The target is a bacterial methylated-DNA--[protein]-cysteine S-methyltransferase.

Target sequence: MDREQFYREIYDIVRAIPPGRVATYGQIASLAGRPLCSRMVGQALHRAPASSRLPCHRVVNSQGRTVPAWPEQKILLENEDVAFRSNGHVDMRRSRWNPETE

Starting binder sequence: SLDAREVLDQVLVFLVDHIDGDNPEARDAMMRAGILFGASDSEEAEDILEILREVQESAREFRRRGYLTDEGFRRVMRRIERAMRLVRRAA

Structure prediction before any mutation:
């Protein structure tokens, strides 16, 4: 799978994340066929055209950590009823996307 | 012990503080860089050092595009270099 095909898979997966759910970079990498390439997910989202309007705010790390340089991400997630723990991370038990049932 | 992920996060916040916040292109570039640099679960020092080198390159690009002043760029680069020394010592 070449890099452009891998990026297209990532974009399709991210677009499919429902409102009120989150996915991790590692989860997206696995779904796109390269489970060890979570950093390539970040690269793909970094390069995504603004016109694509991808719900990048629904992507967090495995601990539920949001992007530190993007404070609006938490607000966007809270508006979709995503719960946050007291440490400021997403409550992954409650909000992690299960693509096989959702 | 040193939390290398927290050191990186502090560097990213420092970079945000030096970006031209009145410029929407600069704000968008910073948000996208934040996504790029946050897309790892690794807390390993070698992985964090690799990311910090990539943050350096982003800071150079931001300077070239006018998103950082010369002074802001120098301060950001010194902060990144200090972070890399801290992470390297803890490795």
């Amino acid at each position: 799978m070449d890099r452009e095909q891998f990026y297209r898979e990532i974009y399709d997966i991210v677009r499919a994340i429902p409102p009120g759910r989150v996915a991790t970079y590692g989860q997206i990498a696995s779904l796109a066929g390269r489970p060890l390439c979570s950093r390539m997910v970040g690269q793909a989202l970094h390069r995504a055209p603004a016109s694509s309007r991808l719900p990048c705010h629904r992507v967090v790390n495995s601990q539920g950590r949001t992007v530190p340089a993007w404070p609006e991400q938490k607000i966007l997630l809270e508006n979709e009823d995503v719960a946050f723990r007291s440490n400021g991370h997403v409550d992954m038990r409650r909000s992690r996307w299960n693509p096989e049932t959702e | 012990s040193l939390d290398a992920r927290e050191v990186l996060d502090q560097v990213l916040v420092f970079l945000v503080d030096h970006i031209d916040g009145d410029n929407p292109e600069a704000r968008d570039a910073m948000m996208r860089a934040g996504i790029l640099f946050g897309a790892s679960d690794s807390e390993e020092a070698e992985d964090i050092l690799e990311i910090l080198r990539e943050v350096q390159e982003s800071a150079r690009e931001f300077r070239r595009r006018g998103y950082l002043t010369d002074e802001g760029f120098r301060r950001v680069m010194r902060r990144i270099e200090r972070a890399m020394r801290l992470v390297r010592r803890a490795a």

All structures and outcomes here are computed rather than measured, with each effect judged by comparing predicted interfaces.

## Trial 1: G38H

The starting binder is the first template, meaning the best design so far. G38H adds a side chain on helix 2, where glycine only grazes target Y25 and N61. The result is a predicted gain, and the mutation is carried forward. Histidine nestles among target Y25, V60, N61, T66 and V67, hydrogen bonding to Y25 and the backbone of R65 and T66. It probably fills a vacant pocket while satisfying its polar groups.

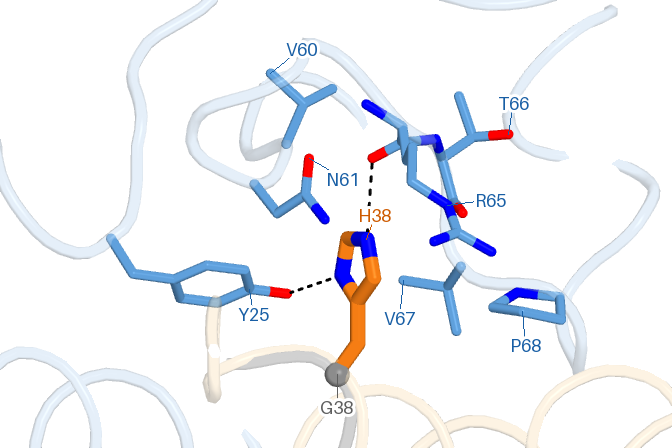
Binder G38H, with the old residue in gray, the new one in orange, and target residues including Y25, V60, N61 and T66 in blue. In every panel, a dashed line is a polar contact in that particular model; the description keeps to bonds found in a majority of the models.

## Trial 2: I35L

Binder I35, on helix 2, rests against target L45 and W70. Changing it to leucine is predicted to be tolerated, and the template stays as it is. Leucine keeps target L45 and trades W70 for C56 and V67, so this hydrophobic patch seems to accept either shape at this size.

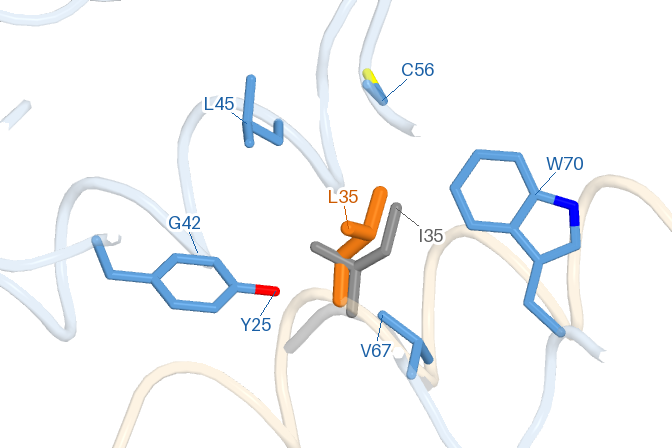
Binder I35L beside target L45, C56, V67 and W70.

## Trial 3: H38D

Aspartate replaces binder H38, which occupies the pocket between target Y25 and T66. Predicted affinity decreases, so histidine stays. Aspartate forms a salt bridge with target R65 and touches V67 and P68, but loses the pocket's hydrogen bonds. The charge pair apparently cannot make up for that fit.

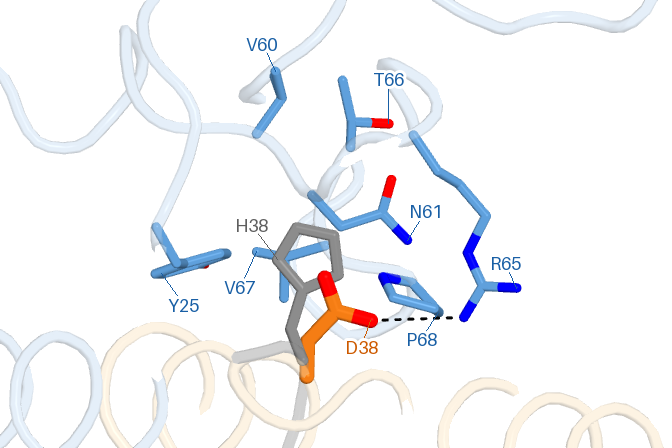
Binder H38D with target Y25, R65, V67 and P68.

## Trial 4: H38Y

Binder H38, hydrogen bonded to target Y25 and the nearby backbone, becomes tyrosine. This is expected to hurt and is not kept. Tyrosine lies against target P68 alone, while binder A39 and S40 pick up contact with target R39. The larger ring probably cannot fit where histidine sits.

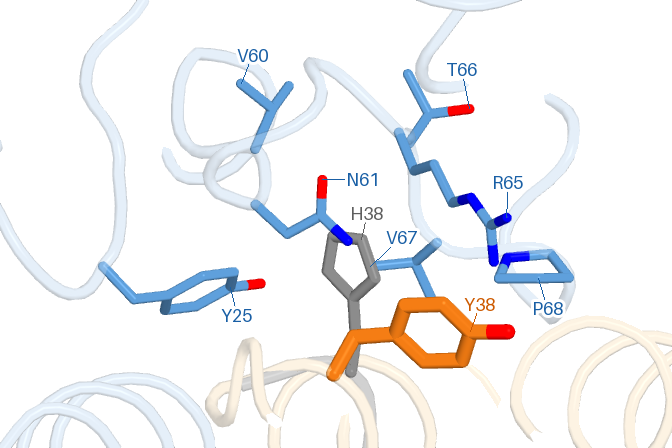
Binder H38Y with target Y25, V60, T66 and P68.

## Trial 5: D41N

D41N removes the charge from a binder loop residue that hydrogen bonds to the side chain and backbone of target S62. Predicted affinity is about the same, and the template keeps aspartate. Asparagine only brushes target N61 and S62, suggesting that those hydrogen bonds add little, perhaps because water competes for them.

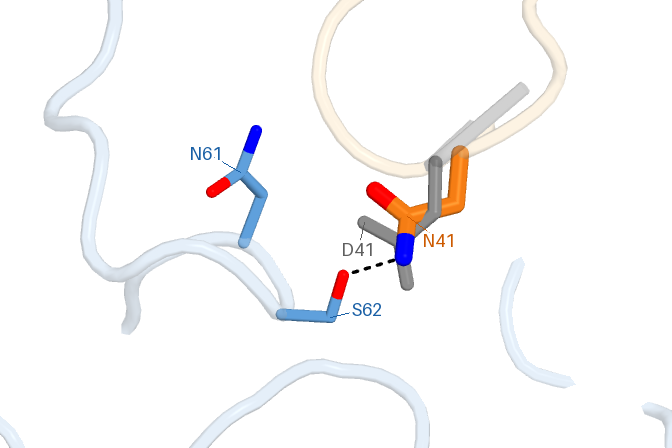
Binder D41N near target N61 and S62.

## Trial 6: L36R

On helix 2, binder L36 lies across target Q43 and H46. Mutating it to arginine gives a predicted loss, so leucine remains. Arginine retains target H46 but not Q43, and binder I35 loses target L45. New contacts from binder L12 and S40 do not compensate. A long, charged side chain may unsettle the seating of this helix.

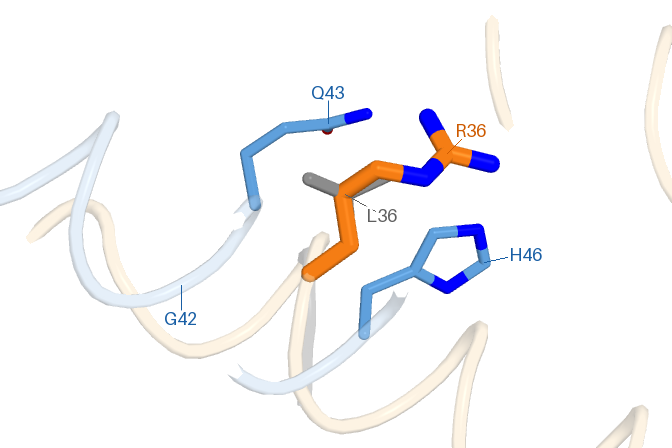
Binder L36R facing target G42, Q43 and H46.

## Trial 7: V16R and S58H

V16R changes a binder residue on helix 1 that touches target A69, while S58H changes one on helix 3 with no consistent partner. Together they are predicted to be advantageous, and both enter the template.

Arginine reaches along target A69 and P71, hydrogen bonds to the A69 backbone and forms a salt bridge with E72. Binder H58 only skims target H46, and binder V13 gains contact with target P68. The contacts point toward arginine, but the trial does not separate the two mutations.

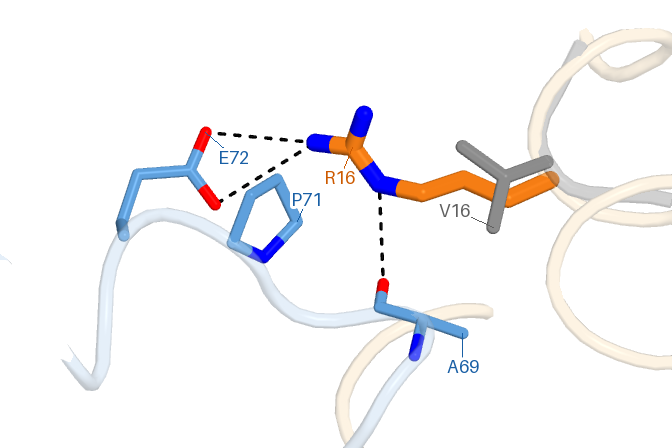
Binder V16R with target A69, P71 and E72.

## Trial 8: L12V

L12V shortens a binder side chain on helix 1 that has only glancing contact with target A69. No real change is predicted, and the template retains leucine. Valine makes the same faint contact, so the extra length of leucine seems to contribute little to the interface.

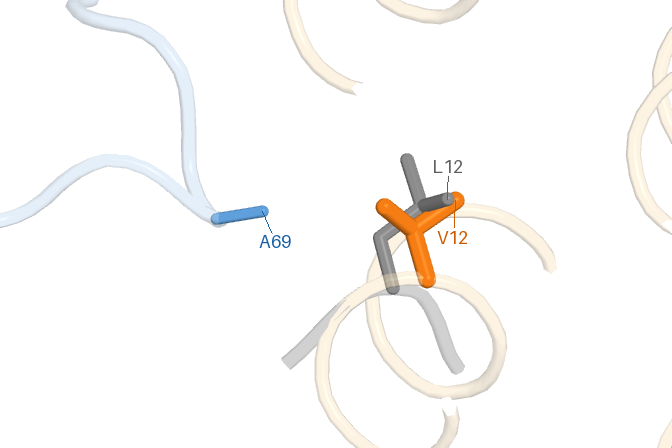
Binder L12V near target A69.

## Trial 9: H38Y

Tyrosine again replaces binder H38 in the pocket by target Y25, now in a template carrying R16 and H58. The mutation is predicted to be damaging and is dropped. Tyrosine touches target R65, V67 and P68, and the backbone of binder A39 gains a hydrogen bond to target S38. In both templates, losing histidine's fit and hydrogen bonds is the likely cost.

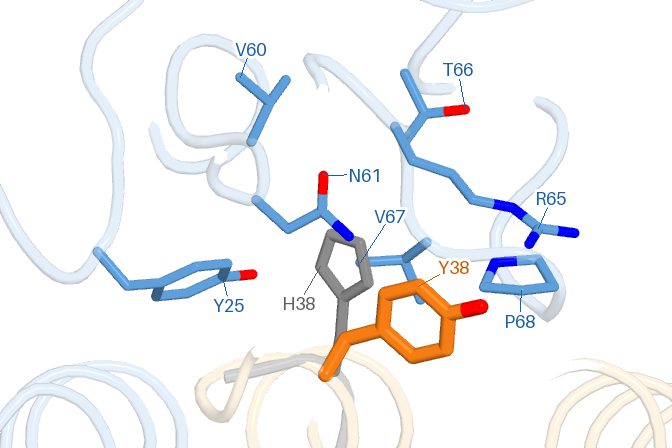
Binder H38Y with target Y25, R65, V67 and P68.

## Trial 10: R16M

Binder R16, which contacts target A69 and P71 and pairs with E72, becomes methionine. Predicted affinity holds about level, leaving the template unchanged. Methionine still lies along target A69 and P71 without the hydrogen bond or salt bridge, which suggests that these polar interactions are dispensable.

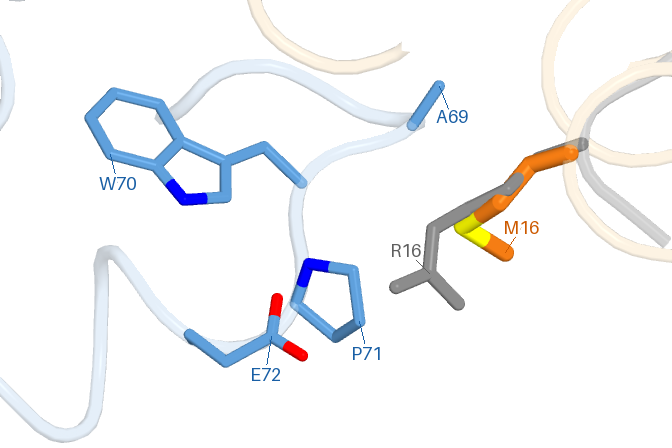
Binder R16M alongside target A69, W70, P71 and E72.

## Trial 11: L12F and R16A

L12F enlarges the binder residue that grazes target A69, and R16A trims the one that spans target A69, P71 and E72. The pair brings a large predicted loss, and neither is kept. Phenylalanine meets target P68, while alanine scarcely reaches A69. Added bulk at one position and lost reach at the other could both disturb helix 1, though this trial alone cannot apportion the effect.

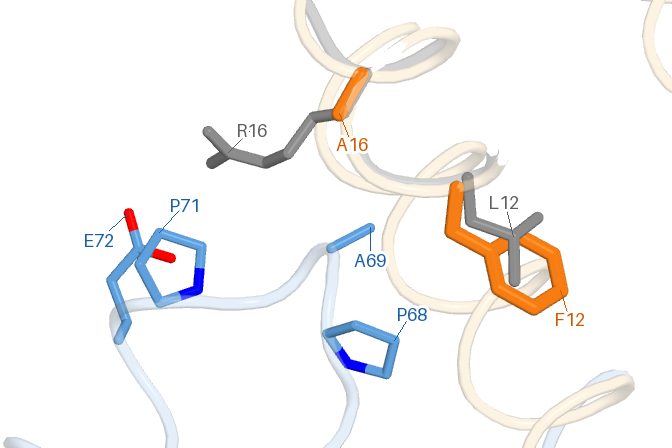
Binder L12F and R16A with target P68, A69, P71 and E72.

## Trial 12: D9I

Binder D9, on helix 1, forms a salt bridge with target R65 and touches P68. Isoleucine in its place is predicted to be tolerated, but is not carried forward. It preserves the P68 contact without the charge pair. Binder H38 loses its hydrogen bond to target Y25 and its contact with V60, but gains target R65, and binder I35 gains target Y25. These shifts may roughly cancel.

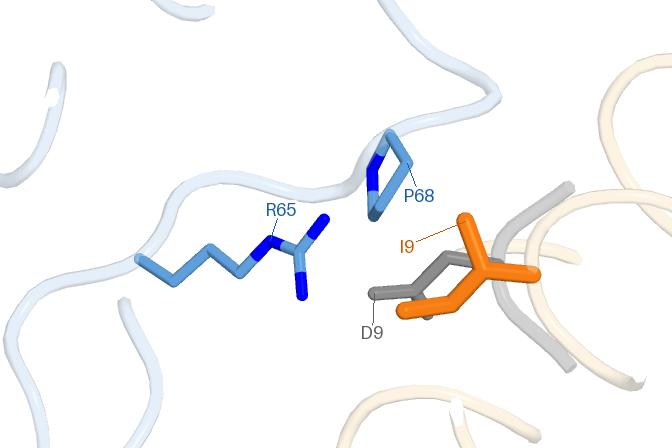
Binder D9I next to target R65 and P68.

## Trial 13: L36H

Histidine takes the place of binder L36 against target Q43 and H46. Predicted affinity decreases, and the template keeps leucine. Histidine touches the same residues, so the contacts do not explain the loss. Taken with L36R, it suggests that the position prefers a nonpolar side chain.

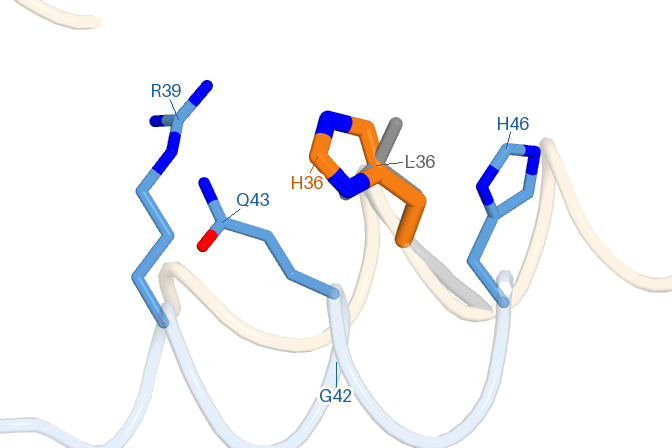
Binder L36H with target R39, G42, Q43 and H46.

## Trial 14: R16Q

R16Q puts a neutral amide where the binder's arginine engages target A69, P71 and E72. It is expected to make little difference, and arginine stays. Glutamine contacts only target A69, again suggesting that the salt bridge is optional. Since the original valine also touched A69, the contacts leave open how much of the gain in trial 7 belongs to position 16.

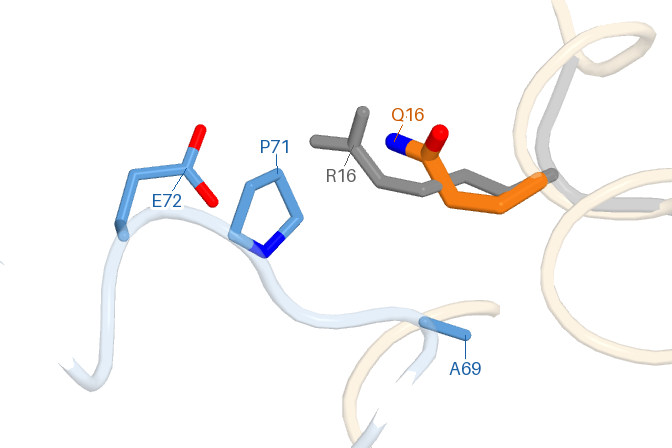
Binder R16Q with target A69, P71 and E72.

## Trial 15: L12F

Binder L12, in marginal contact with target A69, becomes phenylalanine with no accompanying mutation. A predicted loss follows, so leucine is retained. The ring makes no firmer contact, and binder R16 loses its salt bridge to target E72. As methionine and glutamine manage without that bridge, the likelier cause is bulk shifting helix 1. The larger loss in trial 11 suggests that R16A adds harm there.

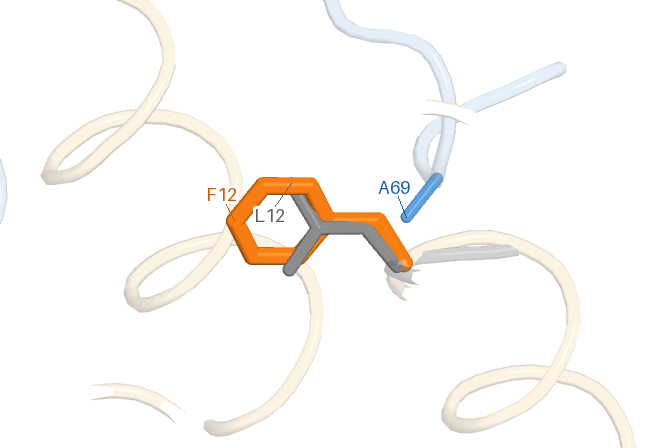
Binder L12F near target A69.

## Trial 16: I35V and D41L

I35V shortens the binder side chain resting on target L45 and W70, while D41L replaces the loop residue hydrogen bonded to target S62. The combination is expected to hurt and is set aside. Valine keeps both partners, whereas leucine leaves target S62 and only brushes target S38. Looser hydrophobic contact or a nonpolar residue in a polar setting could be responsible, and neither is isolated.

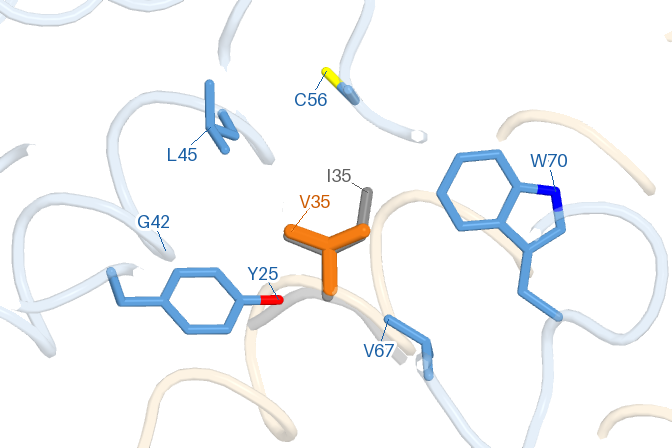
Binder I35V with target Y25, L45, V67 and W70.

## Trial 17: I35A

I35A cuts the binder side chain against target L45 and W70 back to a methyl group. Predicted affinity decreases sharply, and isoleucine stays. Alanine loses both partners and only grazes target Y25, G42 and V67, while binder R16 loses its salt bridge to target E72. With leucine tolerated here, the likely cause is an unfilled hydrophobic space.

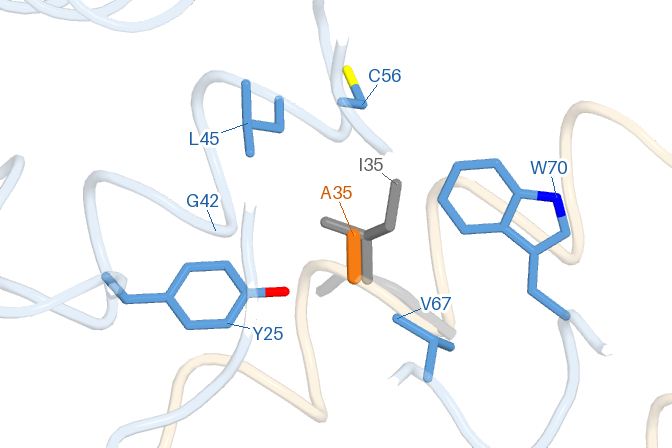
Binder I35A among target Y25, G42, L45, V67 and W70.

## Trial 18: A33V

A33V enlarges a binder residue on helix 2 that only skims target H46. Predicted affinity increases, and valine joins the template. Its contact with H46 remains faint, so the contacts offer no explanation. Valine may act indirectly, through packing within the binder.

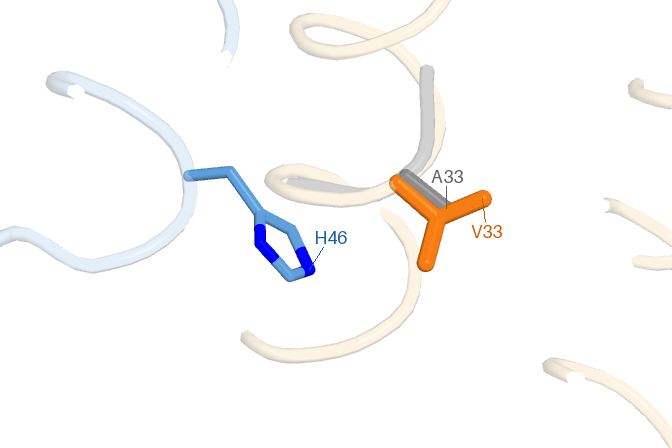
Binder A33V near target H46.

## Trial 19: R32V

Valine replaces binder R32, which extends from helix 2 along target H46 and hydrogen bonds to the backbone of L45 and A48. The mutation is predicted to be damaging and is not adopted. Valine still touches target H46 but cannot make those bonds. Arginine's reach and hydrogen bond donors probably suit the backbone carbonyls at the end of this target helix.

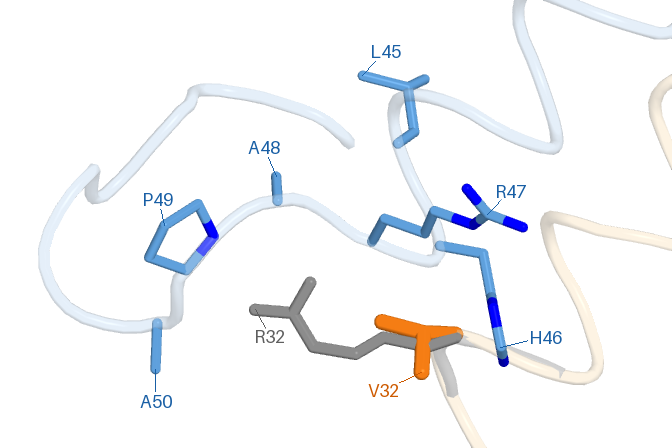
Binder R32V with target L45, H46, A48 and P49.

## What the predictions favor

The best design overall carries G38H, V16R, S58H and A33V, and shows a large predicted gain over the start.

Final binder sequence: SLDAREVLDQVLVFLRDHIDGDNPEARDAMMRVGILFHASDSEEAEDILEILREVQEHAREFRRRGYLTDEGFRRVMRRIERAMRLVRRAA

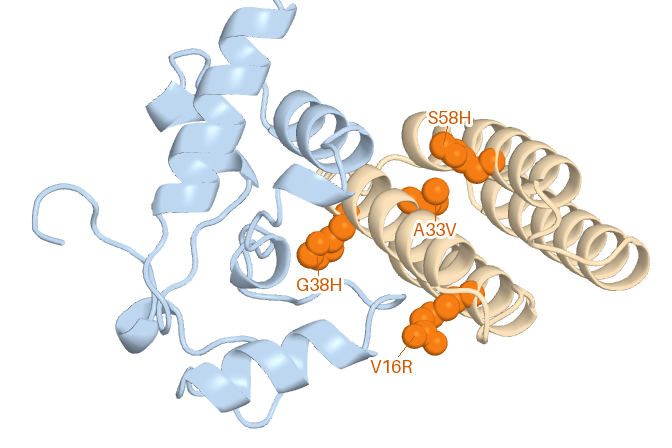
The whole final complex, with the target in pale blue, the binder in pale orange and the side chains that differ from the start as orange spheres.

The predictions favor an interface carried by binder helix 2. Position 38 does best with histidine, which fits the pocket by target Y25 and hydrogen bonds to the backbone of R65 and T66; glycine, aspartate and tyrosine all fare worse. Binder position 35 calls for a hydrophobic side chain the size of isoleucine or leucine against target L45, and alanine is especially costly. Leucine is favored over arginine or histidine at binder position 36, and arginine over valine at 32, where it reaches the target backbone. Valine is favored over alanine at binder position 33, for reasons the contacts do not show.

Binder helix 1, facing target P68 to E72, allows more choice. Position 16 accepts arginine, methionine or glutamine, all fairly long and flexible, while alanine looks risky. Position 12 accepts leucine or valine, but phenylalanine is best avoided. The charges of binder D9, R16 and D41 can each be removed with little predicted effect, and the separate value of binder H58 is unknown. Overall, the predictions favor close fit and hydrogen bonds from helix 2 to the target backbone over added salt bridges.